# Nanobody variants against a small, acid-soluble spore protein

The starting design is a 115-residue nanobody that sits against a mostly helical surface of its target, an alpha/beta-type small, acid-soluble spore protein from Bacillota. Every structure and binding effect here is computed by a predictive model, not measured.

Target sequence: MSKSSKKAKPPSARDLMKMEIAAELGLAEKVKELGWAGLSAQEAGIIGGKMSQRLRQQGRANSNTRKQG

Starting nanobody: QVQLVESGGGLVQAGGSLRLSCAASGFTSSRRSIYWYRQAPGKEREWVAAIFSKGSVTEYADSVKGRFTISRDNAKNTVYLQMNSLKPEDTAVYYCYVFRGRQYWGQGTQVTVSA

Folding the sequences together gives this model.
């Protein structure tokens, strides 16, 4: 089944954050050329760890805006 | 310290073009990923485009791909959004955004596309 005739889905907020982190590490072009699977386990692990840290920070910030606040 | 100031919005007829600018200060914009978002009345703010740090990697929302182009001028510390083939549904306040330890948003610039 060809997907070339359909509009590509936009990246999710998580996809954007992952690429943002990869770019800060100088890996954005490598990811675009080779895909995420082209990264070493160490590179992928560093990105994953930074993703988790960022998500915890954003979750804490968002909780400050829930109904009780 | 960190500031983002959008400009270039206005009223334009459908099919027309506008170029938005996001002037950055307090940080070197080329070392950060810069995003454009937009918010139409009564709708949630939605992501439009991104230009990622340390290069020219870009991504676009499906609704604007092929019509909008994000770029950066490092000498001016400014990010641009070239909007072509504008449609009434592109009418919104456009914001630039950066994450640098916390969220920073510009004040926004209004884009209105008339039929």

Numbering is sequential along each chain, with no antibody scheme. In the binder's CDR1, R32 forms a salt bridge with target E24, while S33 and Y35 meet target E20. In CDR2, F52 lies against target M19 and E20, S53 and K54 hydrogen-bond to the backbone of target E24, and V57 rests on target A28, E29 and K32. Framework W47 covers target P11 and L16, and F99 in CDR3 leans on target R54. Each variant makes swaps in the parent, the best binder so far.

1. S33A and I34F in CDR1, with F99W in CDR3, make predicted binding far weaker. In the parent, S33 contacts target E20, F99 contacts target R54, and I34 has no steady partner. The model cannot place the variant reliably, and no single swap can be blamed.

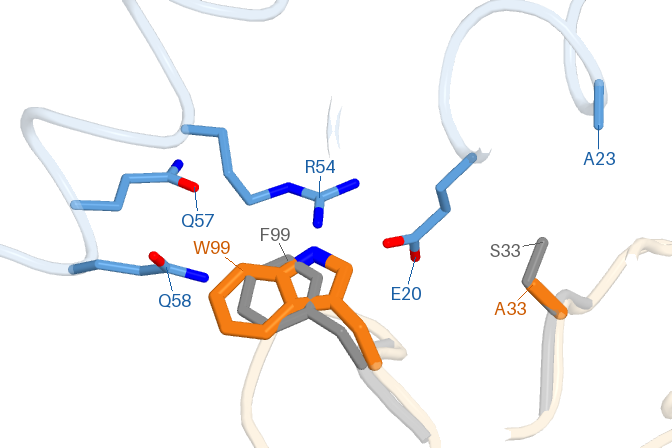
F99W and S33A laid onto the parent's pose near target E20 and R54, with old side chains gray, new ones orange and target residues blue. These views use one predicted model apiece and draw its polar contacts as dashes; only those that persist from model to model count as bonds in the text.

2. E59V, in CDR2, underperforms in silico. Binder E59 has no lasting target contact in this parent, yet replacing its acid with a branched hydrocarbon leaves the binding arrangement uncertain. The contacts do not explain the loss.

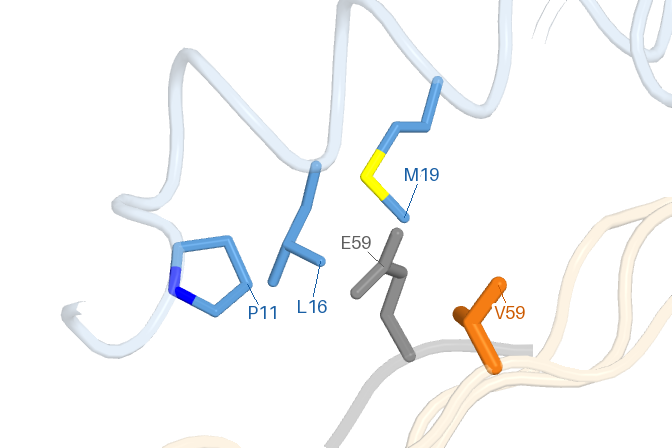
E59V with target P11, L16 and M19.

3. K54E, in CDR2, is far inferior by the score. The parent's lysine hydrogen-bonds to the backbone of target E24, whereas the variant finds no dependable position. A negative charge may be unwelcome beside this acidic stretch of helix.

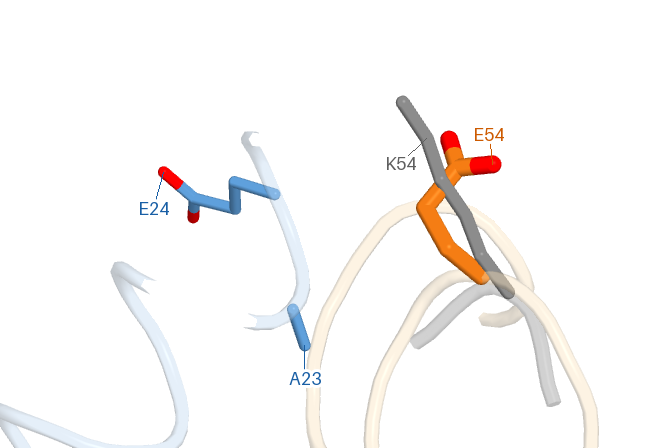
K54E beside target A23 and E24.

4. G55Y and V57D in CDR2, with Y97Q in CDR3, are predicted to destabilize the complex greatly. Binder G55 and Y97 only graze target E29 and Q58, respectively, while V57 sits against target A28, E29 and K32. No reliable arrangement emerges. Burying an aspartate near target E29 could be costly, but its effect is not isolated.

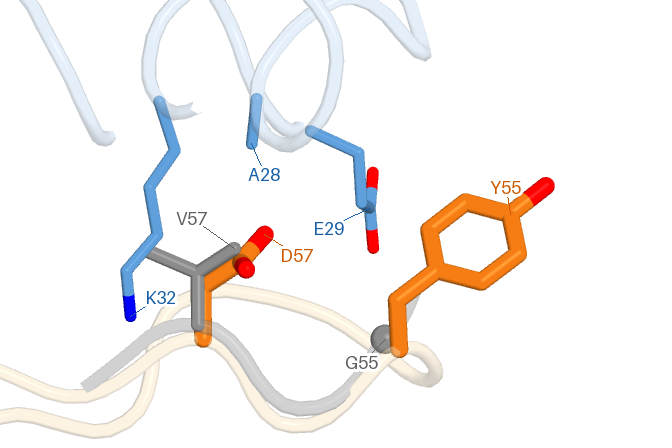
V57D and G55Y laid onto the parent's pose, with target A28, E29 and K32.

5. F99Y, in CDR3, outperforms the parent in silico. The aromatic ring stays against target R54, and the tyrosine adds a hydrogen bond to target Q57. A ring with a polar group plausibly suits this polar patch. The swap is carried forward.

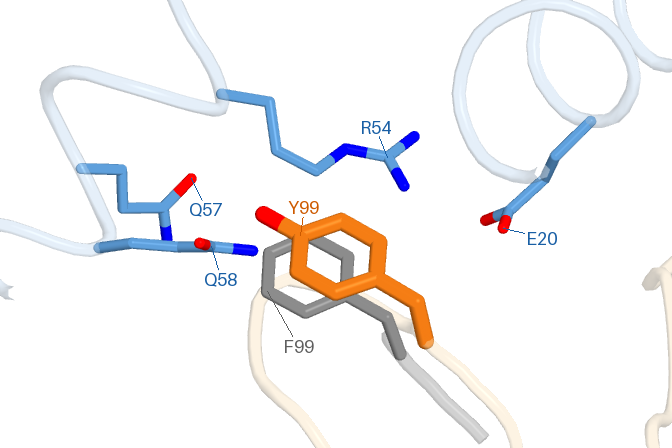
F99Y with target R54, Q57 and Q58.

6. With E59Q in CDR2, predicted binding is weaker. In the current parent, E59 forms a salt bridge with target K32. The neutral glutamine loses that pairing and only brushes target L16 and M19, and the binder shifts on the target. The charge therefore appears useful here.

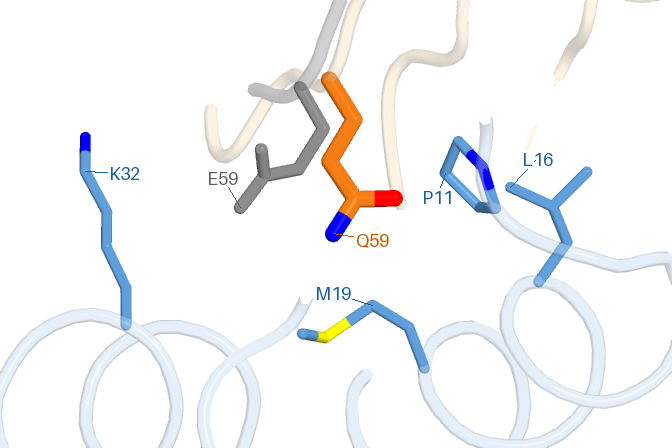
E59Q with target L16, M19 and K32.

7. K54N, in CDR2, is much less likely to bind, by the model. Binder K54 makes only glancing contact with target A23 and G26 in this parent, which hardly explains why the variant cannot be placed with confidence. Since asparagine is neutral, charge repulsion cannot account for both losses at this position. Lysine's positive charge or length may matter.

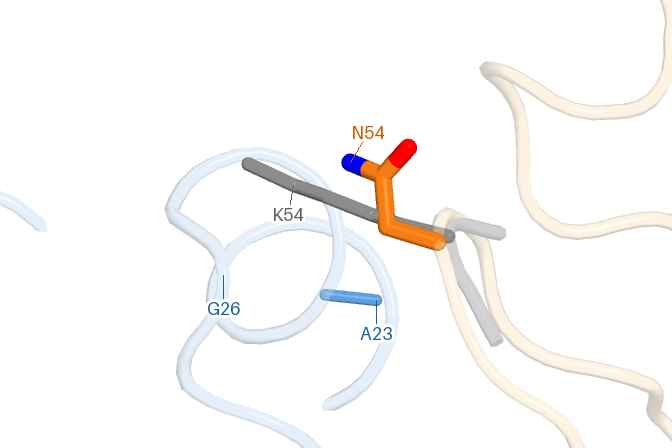
K54N near target A23 and G26.

8. S53Y, in CDR2, underperforms by a wide margin in silico. The parent's small serine hydrogen-bonds to the backbone of target E24, and the tyrosine variant has no settled placement. There is probably too little room for a ring so close to the helix.

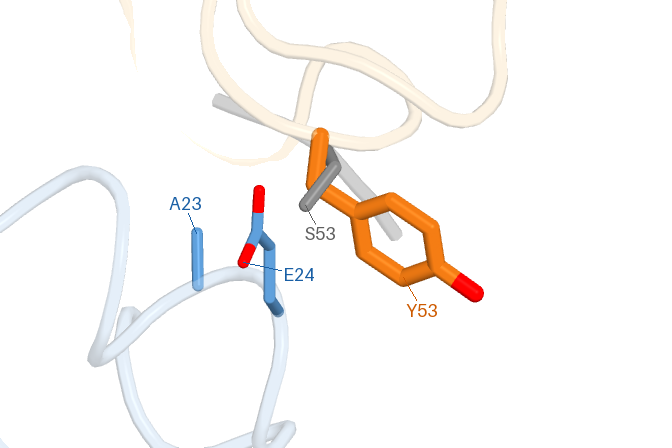
S53Y beside target A23 and E24.

9. S53L makes predicted binding far weaker. Leucine's side chain cannot replace the hydrogen bond to the backbone of target E24, and the model again offers no trustworthy arrangement. Either the added bulk or the missing bond could be responsible.

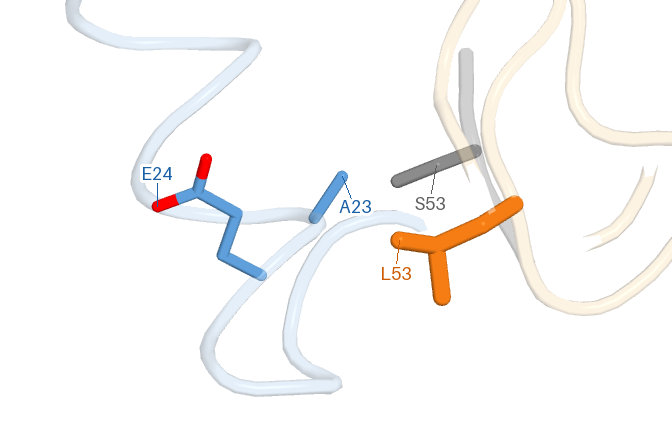
S53L with target A23 and E24.

10. K54N and E59Q in CDR2, combined with Y99H in CDR3, are far inferior by the score. The swaps replace the partners of target K32, R54 and Q57, and the resulting complex is too uncertain to read. K54N and E59Q each lose ground alone, so this says little about histidine.

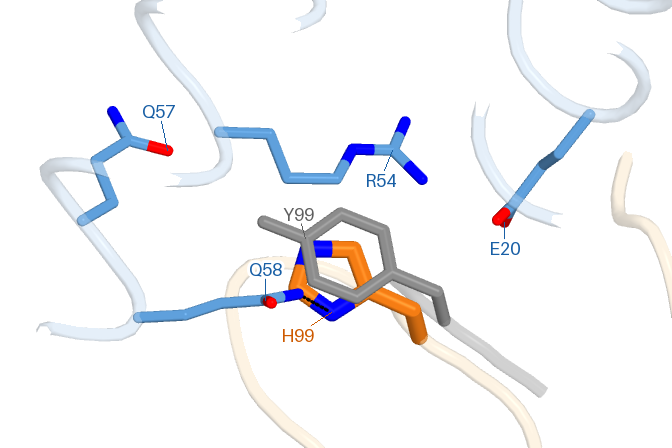
Y99H with target R54, Q57 and Q58.

11. S33T in CDR1, G55S in CDR2 and Y99H in CDR3 are together predicted to stabilize the complex. T33 keeps the contact with target E20 and brings an extra methyl group. S55 reaches target E29, where glycine has no steady contact. H99 gives up the bond to target Q57 but both rests on and hydrogen-bonds to target R54. Any of these could contribute, and all three pass into the new parent.

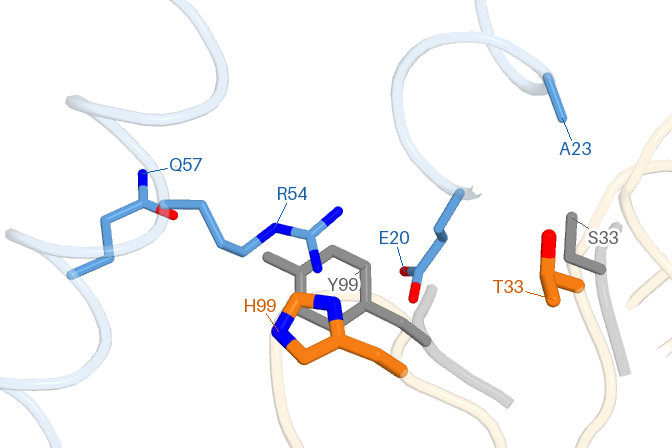
Y99H and S33T with target E20, A23, R54 and Q57.

12. F52I, in CDR2, is predicted to destabilize the complex severely. The parent's phenylalanine spans target M19, E20 and A23, while the isoleucine variant cannot be positioned reliably. Both side chains are hydrophobic, which suggests that the broad, flat ring is what fits this helix face.

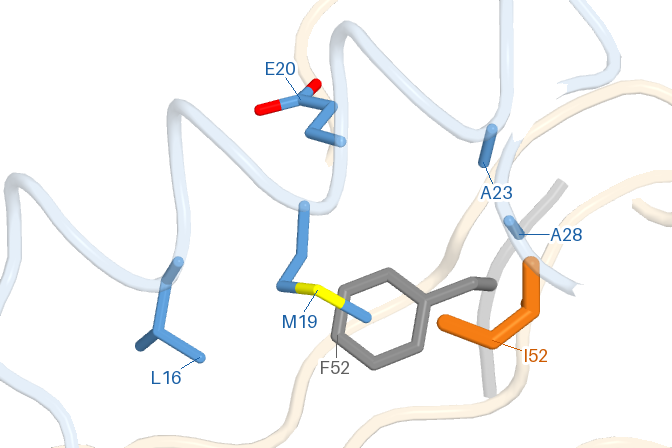
F52I among target L16, M19, E20 and A23.

13. V57Y, in CDR2, is inferior by the score. Valine lies against target A28, E29 and K32. Tyrosine keeps target K32 and reaches target M19, but loses the other two. A compact side chain seems to fit this spot better than a long aromatic one.

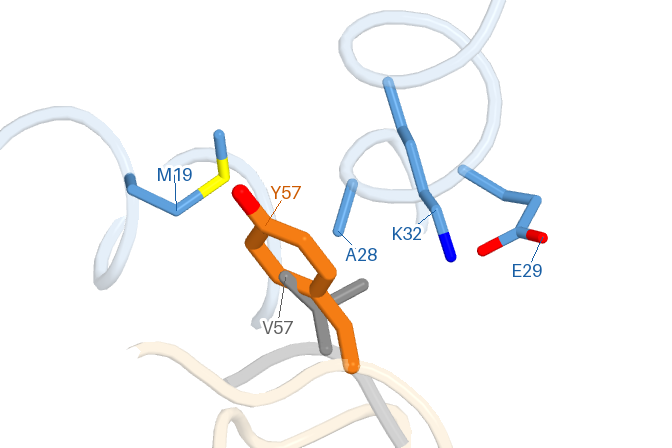
V57Y with target M19, A28, E29 and K32.

14. S53D, in CDR2, leaves the design much less likely to bind, by the model. Serine hydrogen-bonds to the backbone of target A23 and E24 in this parent, whereas aspartate only rests against A23. New contacts elsewhere do not compensate: binder Y35 bonds to the backbone of target L16, the backbone of binder T58 bonds to target K32, and binder D62 meets target A8. A carboxylate is probably a poor neighbor for backbone carbonyls and the target's acidic E24.

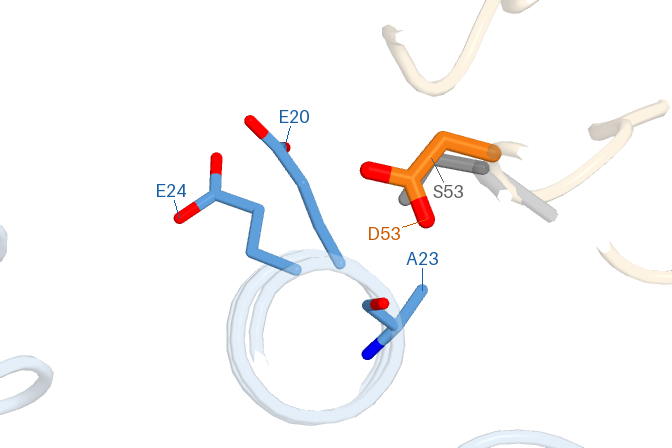
S53D near target E20, A23 and E24.

15. Predicted binding is far weaker with V57R in CDR2. Valine's fit against target A28, E29 and K32 gives way to an uncertain placement. Arginine could in principle pair with target E29, but its length, or its charge near target K32, may outweigh that.

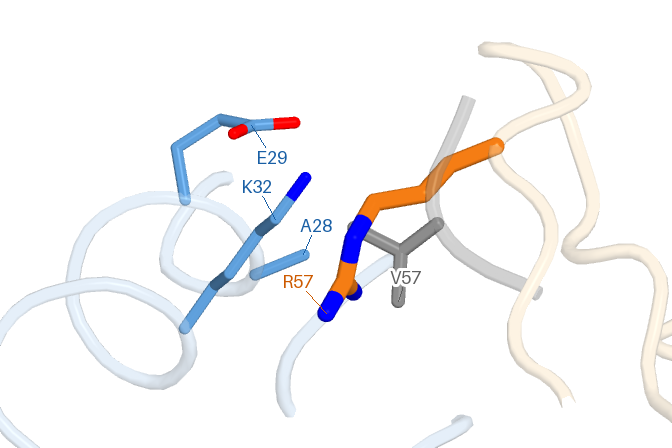
V57R beside target A28, E29 and K32.

16. S53A, in CDR2, is superior by the score. The hydrogen bonds to the backbone of target A23 and E24 disappear, and alanine's methyl group nestles against the same residues. Those bonds thus appear dispensable. Taken with tyrosine, leucine and aspartate, this points to a need for a small, uncharged side chain. The variant becomes the parent.

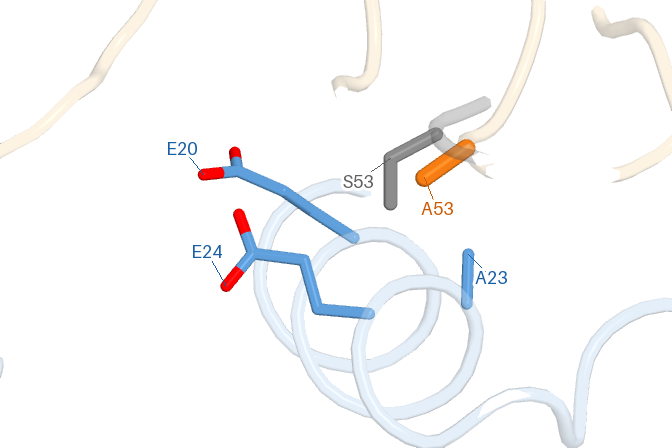
S53A with target E20, A23 and E24.

17. H99L, in CDR3, underperforms in silico. Histidine lies against target R54 in this parent, while leucine only skims target E20 and R54. A flat ring probably offers the arginine a better surface than a branched chain does.

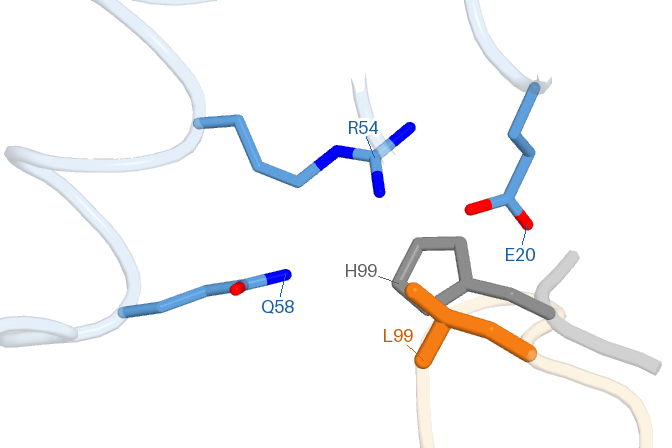
H99L near target E20, R54 and Q58.

18. Y35F, in CDR1, leaves predicted binding about the same. Phenylalanine stays against target E20 but loses the hydrogen bond to it and the contact with target L16. The hydroxyl seems to add little, perhaps because water serves the glutamate equally well. The parent keeps Y35.

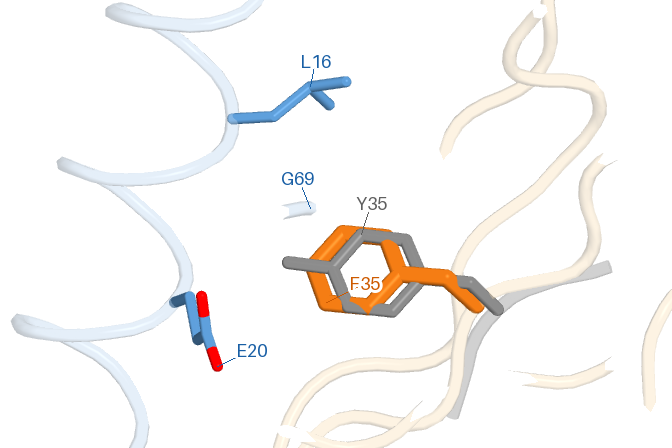
Y35F with target L16 and E20.

19. T33S and I34F in CDR1, with H99W in CDR3, make the design less likely to bind, by the model. Binder position 33 still meets target E20, and position 34 still has no steady target contact. Tryptophan extends beyond target R54 to Q57 and Q58. This wider contact does not explain the loss, and the swaps cannot be judged separately.

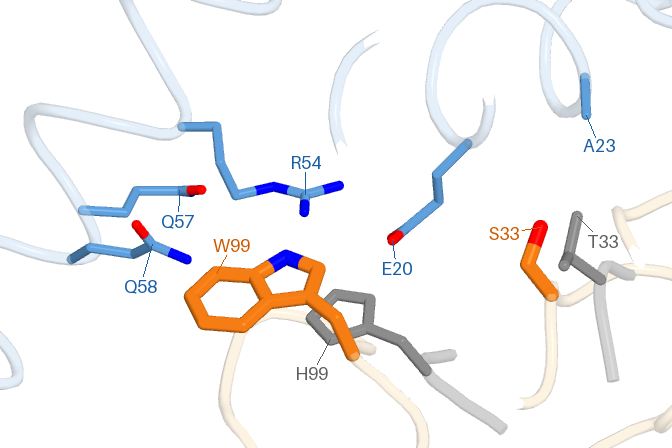
H99W and T33S with target E20, R54, Q57 and Q58.

The best design is variant 16, which carries S33T, S53A, G55S and F99H relative to the start. Its predicted binding is far stronger than the starting design's, and its interface is modelled with confidence.

Final nanobody: QVQLVESGGGLVQAGGSLRLSCAASGFTSSRRTIYWYRQAPGKEREWVAAIFAKSSVTEYADSVKGRFTISRDNAKNTVYLQMNSLKPEDTAVYYCYVHRGRQYWGQGTQVTVSA

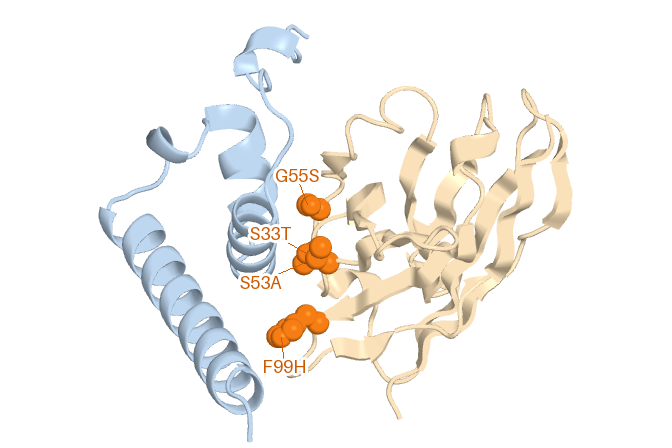
The whole final complex, with the target pale blue, the binder pale orange and side chains that differ from the start as orange spheres.

The predictions favor a binder whose CDR2 fits closely against the target from M19 to K32. That means an aromatic ring at binder position 52, a small uncharged residue at 53 (alanine is the best tried), lysine at 54 near the backbone of target E24, and a compact valine at 57. Glutamate is preferred at binder position 59, although its salt bridge is not present in every parent. Binder T33 against target E20, S55 against target E29 and H99 against target R54 are favored as a set. Single swaps at 99 suggest a ring with a polar group, while at 35 either tyrosine or phenylalanine serves.

Binder R32, W47, S56 and D62 also meet the target, at E24, P11 and L16, E29, and P10 respectively, but their preferences are untested. The predictions disfavor bulk or negative charge at binder position 53, long side chains at 57, trading the rings at 52 or 99 for branched hydrocarbons, and giving up the charges of K54 or E59.